# Mutating a helical minibinder against a Nocardia DUF3558 protein

The target is a DUF3558 domain-containing protein from Nocardia, possibly just one domain of it.

Target sequence: MLAAAVVLVVGTGCSSSTSGTASPETSDPKGATAALWDPCTQVTDDVLRQAGMDPATKTTNIGGVAVDGWKLCSWHDNPDYYYTLGVWSSLFTIEDLKKKPDNVDFQAVTAGGRNGFQYRTASDKNGTNCYVAFPASQGTFEVSIYNMSSRAAEAPCSHAVSAAAAIVPLFPS

Starting binder: MSTLLEKLIELEDILDRMAQNPDYDKKKVAKVRTEASELFEMDMDDSPEVKAQYKEVMEKLDELE

Modelled complex:
């Protein structure tokens, strides 16, 4: 696992520090995760209302599980509970997201003047979820929509793009 | 306050993000399993939507563990 003995397994150099040339920011994945833009503190109430969500419904870190490379905050609409909105910061690039086989149907979109990609997961057999990811200097920012009810009027991807349009101005570059 | 359905969807989402890194921590997968089981047992929400989502979460846990 060490670079000297496993220098020939060069790929490990990308995942750990050698002379500070490791992946973004630091050789410490937990430190890099901690440095991510935090949607729970940065997404404002007015923007959430523009996206159709109730700011009072904020939740994060269900089950107390921190996920290396991601920060999440989520909300839902009231009073009907048709949608759950997730806003994500990620160390993973669009290229990284495309490498995961379950991430499918990437399509270029523009929301709020920012170029990104919508996609879904193949495991989502009922088509209830959609994700819009935007390239960023640290990786990606992402807006997700989950349809919670058959009475939800918009398809998940349409709603994700419209919600993203309200949220994108808050994303750093 | 999040509903049981919302919590189960968020746990599935956590599993999907965790799996983005192929070297994910299996102890964290086990922690998600415990949380999902406890939530499902405590709230006793037996609606078809909740049951389907719980099944989905458990299937993904089986794949990752």
């Amino acid at each position: 696992m060490l670079a000297a003995a496993v220098v020939l397994v060069v790929g490990t150099g990308c995942s750990s520090s050698t002379s500070g040339t490791a992946s973004p920011e630091t050789s410490d994945p937990k430190g890099a995760t901690a440095a991510l833009w935090d949607p729970c503190t940065q997404v404002t109430d007015d923007v959430l209302r523009q996206a159709g969500m109730d700011p009072a419904t904020k939740t994060t870190n269900i089950g107390g599980v921190a996920v290396d490379g991601w920060k999440l905050c989520s909300w839902h609409d009231n009073p009907d509970y048709y949608y759950t909105l997730g806003v994500w910061s990620s160390l993973f690039t669009i290229e990284d997201l495309k490498k995961k086989p379950d991430n499918v149907d990437f399509q270029a979109v523009t929301a709020g003047g920012r170029n990104g990609f919508q996609y879904r997961t193949a495991s989502d057999k009922n088509g209830t979820n959609c994700y819009v990811a935007f390239p960023a200097s640290q990786g990606t920012f992402e807006v997700s929509i989950y349809n919670m009810s058959s009475r939800a009027a918009e398809a998940p991807c349409s709603h994700a793009v419209s919600a993203a349009a309200a949220i994108v101005p808050l994303f750093p570059s | 306050m999040s509903t049981l359905l919302e919590k189960l969807i968020e746990l599935e989402d956590i599993l999907d993000r965790m799996a983005q890194n192929p070297d994910y921590d299996k102890k964290k997968v086990a922690k998600v399993r415990t949380e999902a089981s406890e939530l499902f047992e405590m709230d006793m929400d037996d609606s078809p939507e909740v049951k389907a989502q719980y099944k989905e979460v458990m299937e993904k846990l089986d794949e990752l563990e």

The 65-residue binder has three helices. The first lies across a target surface built largely from strands, running from target Met148 past Tyr146 and Trp88 to Trp70 and Phe92. The second rests against the target loop around Val65, and the third reaches target Ser123.

Both the structures and the binding outcomes here are computed predictions rather than laboratory measurements. Each mutant is made from, and compared with, the reference, meaning the best design so far. Mutations are always in the binder.

## 1. Met1→Ile/Lys60→Arg

Met1 has no lasting contact with the target, while Lys60 hydrogen-bonds to target Ser123. The mutant scores level with the reference and is set aside. Ile1 is equally uninvolved, and Arg60, another long cationic donor, makes the same bond.

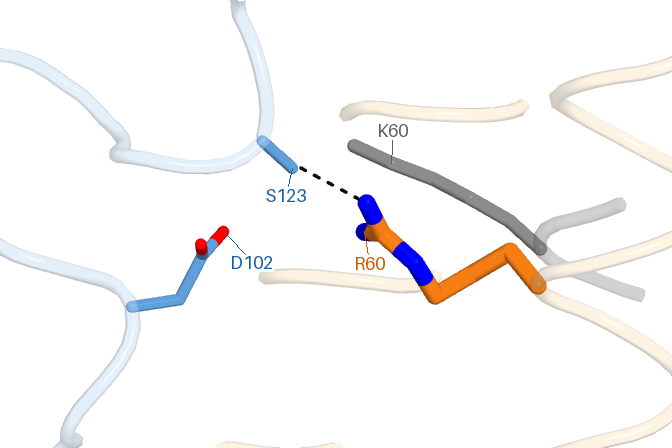
Lys60→Arg near target Asp102 and Ser123, with the old side chain gray, the new one orange and target residues blue. Throughout, dashed lines are the polar contacts of just the one model drawn; the discussion ignores those that don't recur across predictions.

## 2. Glu10→Tyr/Arg17→Ser

Glu10 hydrogen-bonds to target Thr59 and Ser74 and leans on Ile62. Arg17 lies against target Trp70, Trp88 and Tyr131 and forms a salt bridge with Glu142. The pair is predicted to diminish binding sharply and is dropped. No reliable binding geometry emerges, so neither mutation can be singled out.

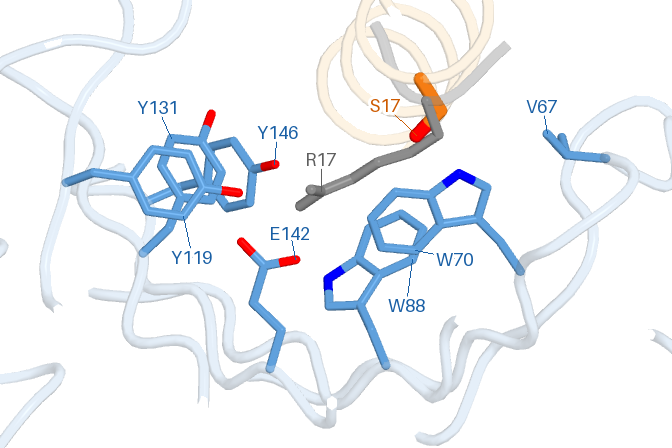
Arg17→Ser, laid onto the reference's pose, near target Trp70, Trp88 and Glu142.

## 3. Leu5→Met

Leu5 rests on target Met148. The modelled interaction is essentially unchanged, and leucine stays. Met5 covers the same spot, as one might expect of a similarly sized hydrophobe. A hydrogen bond also appears between binder Gln20 and target Asn103, without evident benefit.

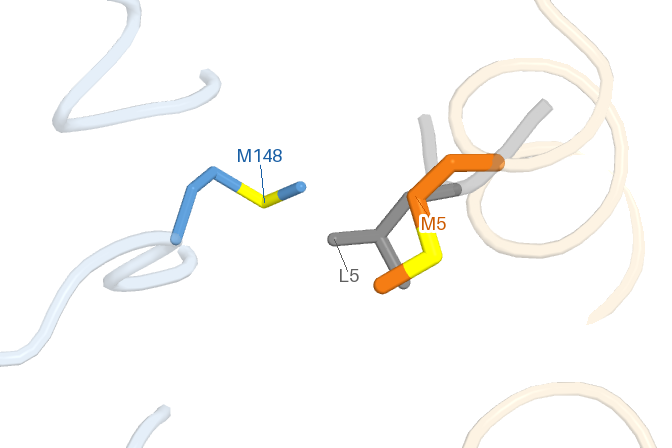
Leu5→Met beside target Met148.

## 4. Lys31→Arg

Lys31, on the second helix, lies against target Val65. The mutant performs like the reference in silico and is not kept. Arg31 only grazes the valine, suggesting that close packing here matters little.

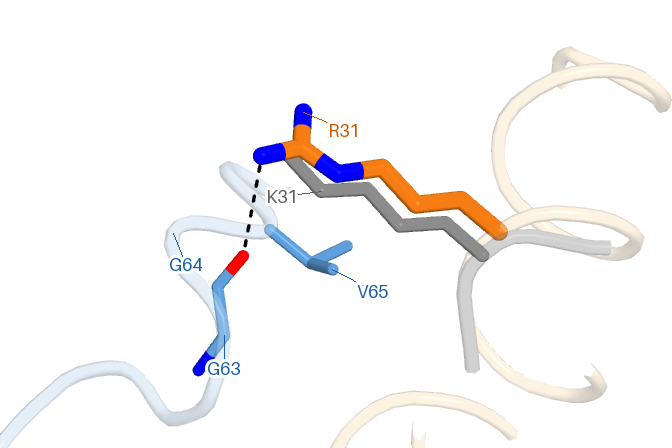
Lys31→Arg beside target Gly63, Gly64 and Val65.

## 5. Ala19→Gln

Ala19 just brushes target Lys100. By the model, the mutant is about as likely to bind, so alanine remains. The longer glutamine does settle against Lys100, but touching a flexible lysine at the rim probably buries little.

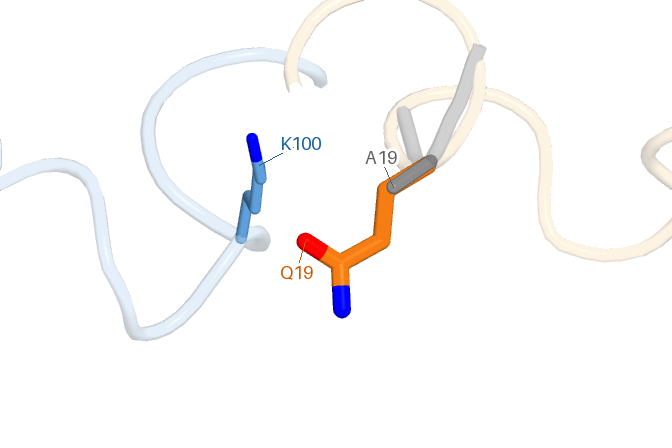
Ala19→Gln beside target Lys100.

## 6. Gln20→Tyr

Gln20 sits among target Trp70, Phe92, Leu97 and Lys100 and hydrogen-bonds to the backbone of Asp96. The mutation is predicted to boost binding and gives a new reference.

Tyr20 keeps those packing neighbours but hydrogen-bonds to target Asn103 instead. A ring plausibly fills this aromatic and aliphatic pocket better than an amide, while the hydroxyl still finds a polar partner. Nearby, binder Met18 gains contact with target Val67, and binder Arg17 leaves target Tyr131.

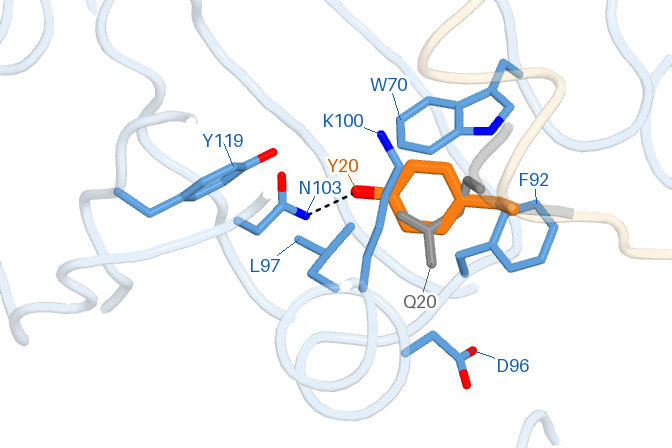
Gln20→Tyr among target Trp70, Phe92, Leu97, Lys100 and Asn103.

## 7. Glu10→His/Met18→Ala

Glu10 bonds to target Thr59 and Ser74, and Met18 covers target Val67. This mutant scores below the reference and is discarded. His10 trades the hydroxyl partners for the backbone of target Ile62 and packs against Ile62 and Leu72, while Ala18 hardly reaches Val67. Either the lost carboxylate bonds or the lost hydrophobic cover could be responsible.

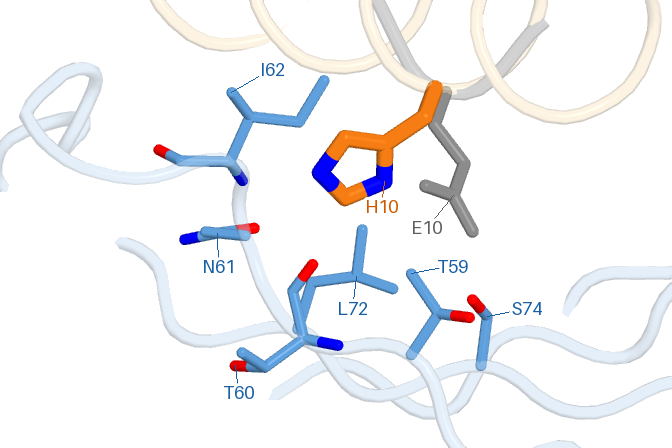
Glu10→His near target Thr59, Ile62, Leu72 and Ser74.

## 8. Met18→Ile/Lys60→Gln

Met18 contacts target Val67, and Lys60 donates its hydrogen bond to target Ser123. The modelled interaction gets weaker, so both originals stay. Ile18 still meets Val67, but Gln60 disengages, and a new salt bridge from binder Lys28 to target Asp68 does not compensate. The shorter, neutral side chain at 60 is a plausible cause, though isoleucine's branched shape may contribute.

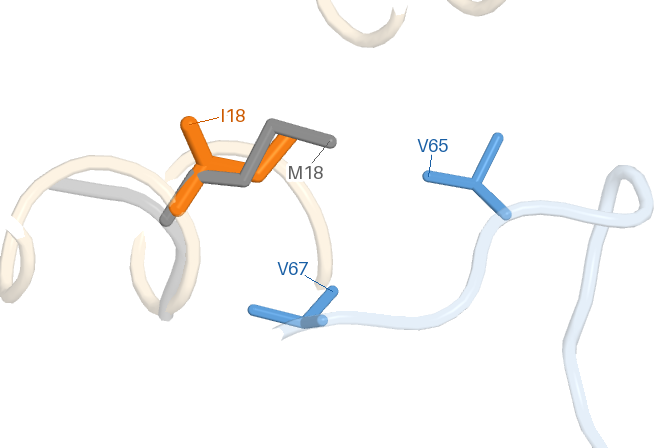
Met18→Ile beside target Val65 and Val67.

## 9. Thr3→Glu

Thr3 makes only glancing contact with target Met148. The mutant outperforms the reference in silico and replaces it. Glu3 lies against target Tyr81, as does binder Ser2 now, although binder Arg17 loses its backbone hydrogen bond to target Trp70. The longer side chain may help seat this end of the helix, where a negative charge also suits the helix dipole.

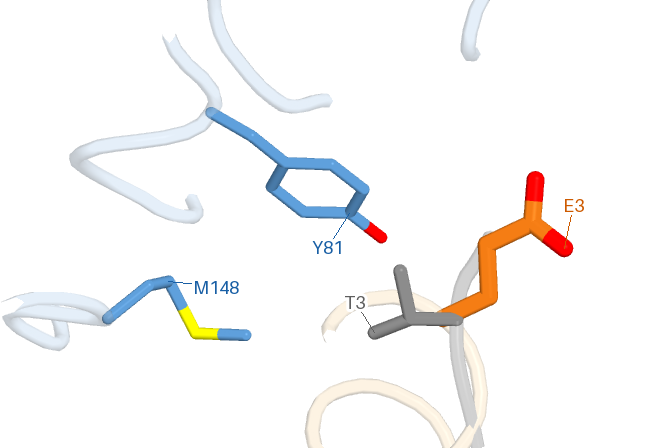
Thr3→Glu near target Tyr81 and Met148.

## 10. Tyr20→Pro/Glu35→Ser

Tyr20 occupies the pocket by target Trp70 and Phe92, while Glu35 skims target Ile62, Gly63 and Val65. The model finds this mutant much less likely to bind, and it is dropped. It has no dependable pose. Proline is the natural suspect, since it removes the aromatic ring and the backbone NH a helix needs, but the mutations are not tested separately.

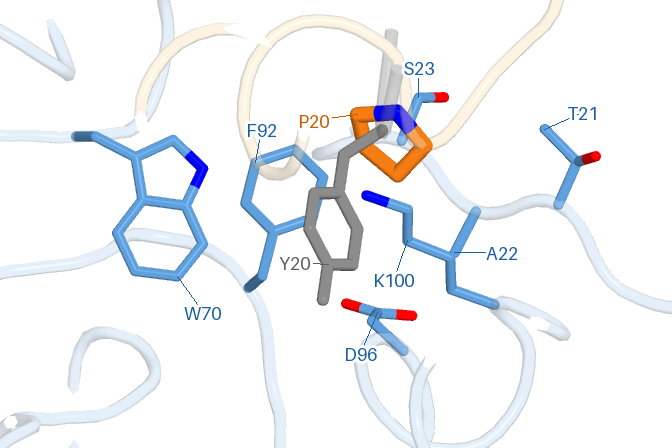
Tyr20→Pro with target Trp70, Phe92 and Lys100.

## 11. Glu35→Asp/Glu56→Ser

Glu35 lightly touches the target's Ile62 loop, and Glu56 forms a salt bridge with target Lys125. The mutant scores on a par with the reference, which stands. Asp35 remains marginal and Ser56 loses contact, so that peripheral salt bridge appears dispensable.

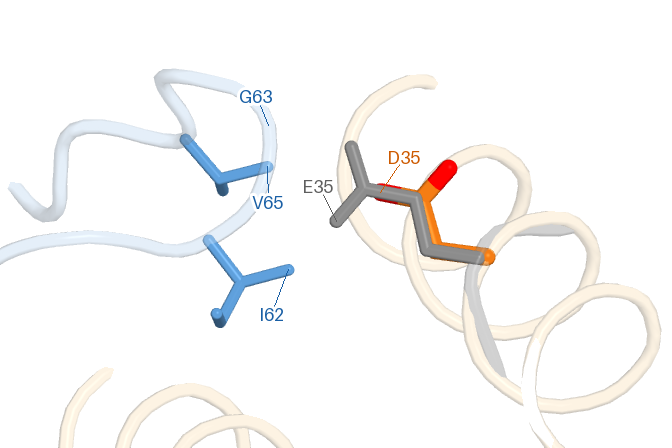
Glu35→Asp near target Ile62, Gly63 and Val65.

## 12. Ser2→Asn/Arg17→Gln

Ser2 touches target Tyr81 and bonds to it through its backbone. Arg17 lies on target Trp70 and Trp88 and pairs with Glu142. The modelled interaction gets stronger, and both mutations are carried forward.

Asn2 hydrogen-bonds to the backbone of target Tyr81. Gln17 gives up the salt bridge but keeps both tryptophans, adds target Val67 and restores the backbone bond to Trp70. Binder Glu6 and Asp13 pick up target His76 and Leu72 respectively, while binder Glu10 loses target Ser74. The helix may seat better overall, but the credit cannot be divided.

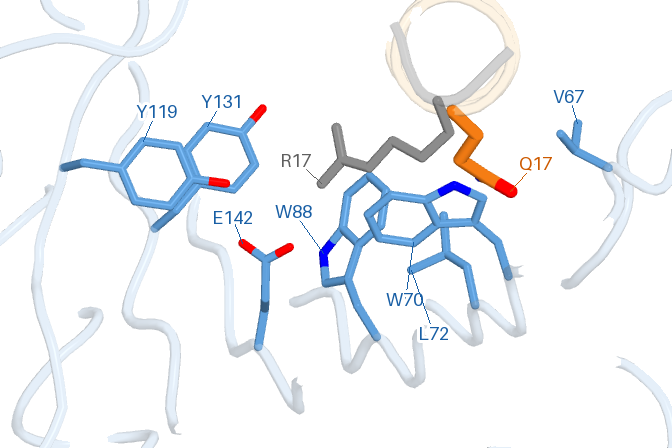
Arg17→Gln among target Val67, Trp70, Trp88 and Glu142.

## 13. Ile14→Met

Ile14 nestles against target Ile62 and Val65. The mutant underperforms in silico, so isoleucine stays. Met14 touches the same residues, but binder Lys31 loses a hydrogen bond to the backbone of target Gly63, and binder Glu6 no longer packs against target His76. Perhaps isoleucine's compact, branched side chain holds the target's Val65 loop more snugly.

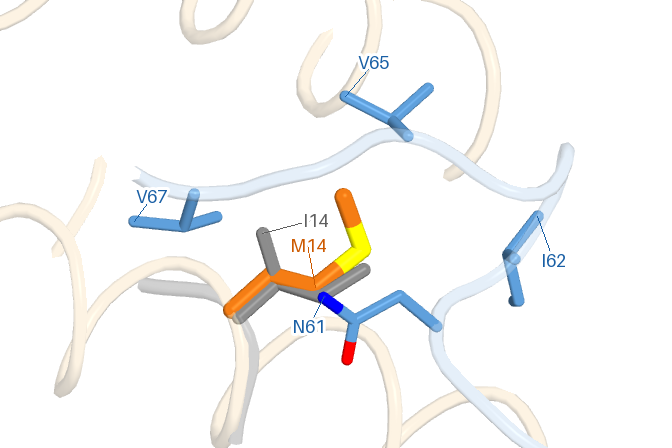
Ile14→Met beside target Ile62, Val65 and Val67.

## 14. Gln17→Ala

Gln17 contacts target Val67, Trp70 and Trp88. Predicted binding hardly moves, and glutamine is retained. Ala17 loses Trp88 but keeps Val67, Trp70 and the backbone bond, so a long side chain seems unnecessary here. That casts some suspicion on Tyr10 in mutant 2, although serine and alanine need not behave alike.

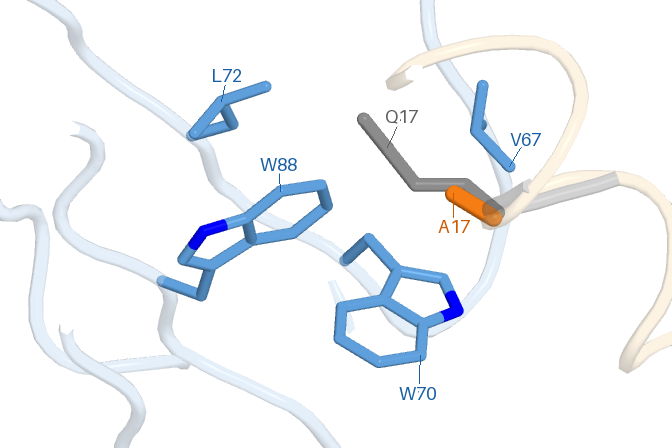
Gln17→Ala near target Val67, Trp70 and Trp88.

## 15. Glu6→Tyr/Lys28→Tyr

Glu6 hydrogen-bonds to target His76 and Tyr81 and touches Thr84. Lys28 lies on target Val65 and bonds to the backbone of Ala66, close to the target's like-charged Lys30. The mutant scores far below the reference and is rejected.

Tyr6 spreads over more surface but exchanges its bonds for ones to the backbone of target Ser74 and Trp75. Tyr28 keeps only Val65, and binder Glu10 slips off target Ile62. Losing the original polar bonds may matter, but the contacts do not account for so large a drop.

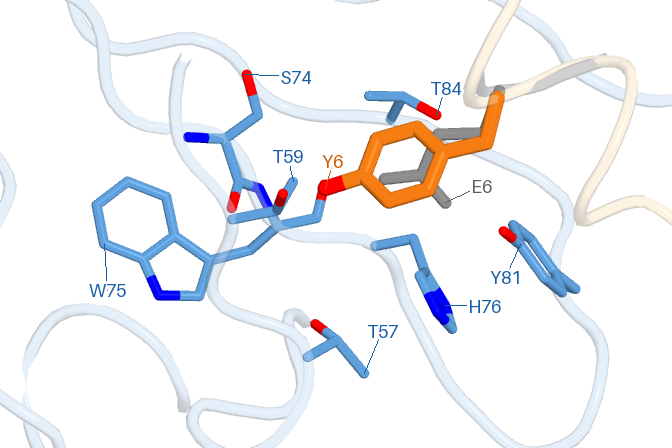
Glu6→Tyr near target Ser74, His76, Tyr81 and Thr84.

## 16. Ile9→Phe

Ile9 sits against target Tyr146 and Met148. The mutant ties with the reference in silico and is not adopted. Phe9 has the same partners. Binder Asp13 gains packing and a hydrogen bond with target Tyr146, while binder Glu6 lets go of target His76, changes that may cancel.

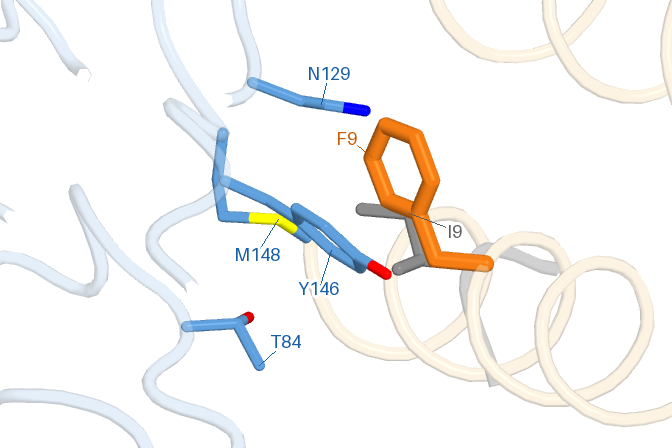
Ile9→Phe beside target Tyr146 and Met148.

## 17. Leu5→Glu

Leu5 leans on target Met148. Modelled binding stays about the same, and the reference holds. Glu5 still touches the methionine, presumably through its methylenes. With leucine, methionine and glutamate all tolerated, this position is probably partly exposed.

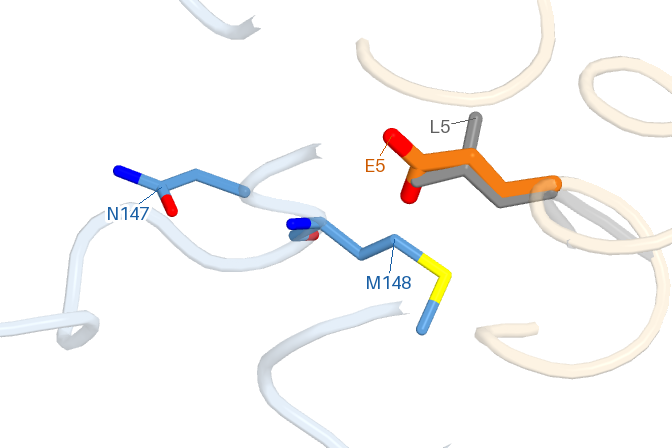
Leu5→Glu near target Asn147 and Met148.

## 18. Ile9→Phe/Glu35→Leu

Ile9 contacts target Tyr146 and Met148, and Glu35 grazes target Gly63. The pair is predicted to boost binding and becomes the reference.

Phe9 keeps both partners, binder Asp13 again engages target Tyr146, and binder Glu10 packs against target Thr59. Leu35 only brushes target Ile62 and Gly63. Since Phe9 alone was neutral, the gain points to Leu35 or the combination. Removing a charge beside a hydrophobic loop could help, though such light contact explains little.

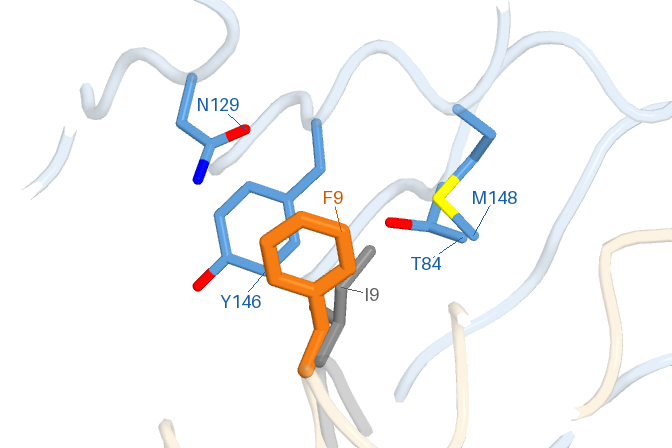
Ile9→Phe with target Thr84, Asn129, Tyr146 and Met148.

## The final design

Mutant 18 is the best overall and scores far above the start, with a confidently predicted interface. It carries Ser2→Asn/Thr3→Glu/Ile9→Phe/Arg17→Gln/Gln20→Tyr/Glu35→Leu.

Final binder: MNELLEKLFELEDILDQMAYNPDYDKKKVAKVRTLASELFEMDMDDSPEVKAQYKEVMEKLDELE

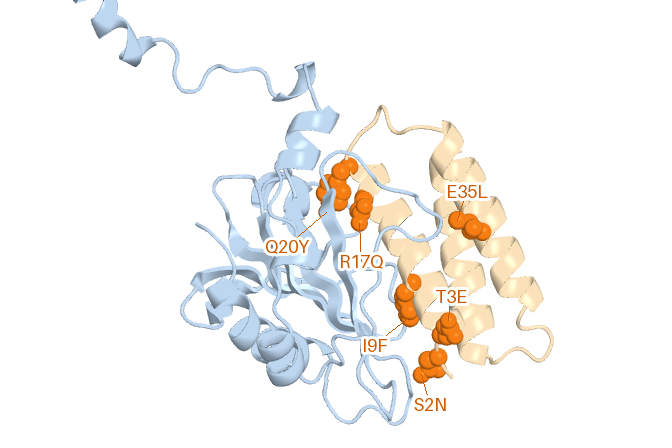
The final complex, with the target pale blue, the binder pale orange and side chains that differ from the start as orange spheres.

## What this target wants

The predictions favor an interface carried by the first helix. The clearest preference is tyrosine at binder position 20, in the pocket of target Trp70, Phe92 and Leu97. Ile14 and Met18 supply hydrophobic cover for target Val65 and Val67, and isoleucine or phenylalanine at 9 covers target Tyr146 and Met148. Position 17 can be neutral, even small.

Polar residues accompany these: Asn2 and Glu6 bond to target Tyr81, Glu10 to target Thr59, Asp13 to target Tyr146, and Lys60 or Arg60 to target Ser123. Glutamate at 3 is favored, although its Tyr81 contact does not persist, and so is leucine at 35 alongside Phe9. Binder positions 5, 19, 31 and 56 tolerate the changes tried.

The predictions argue against methionine at 14. Less certainly, because these came in pairs, they discourage proline at 20, rings at 6, 10 or 28, alanine or isoleucine at 18, and glutamine at 60.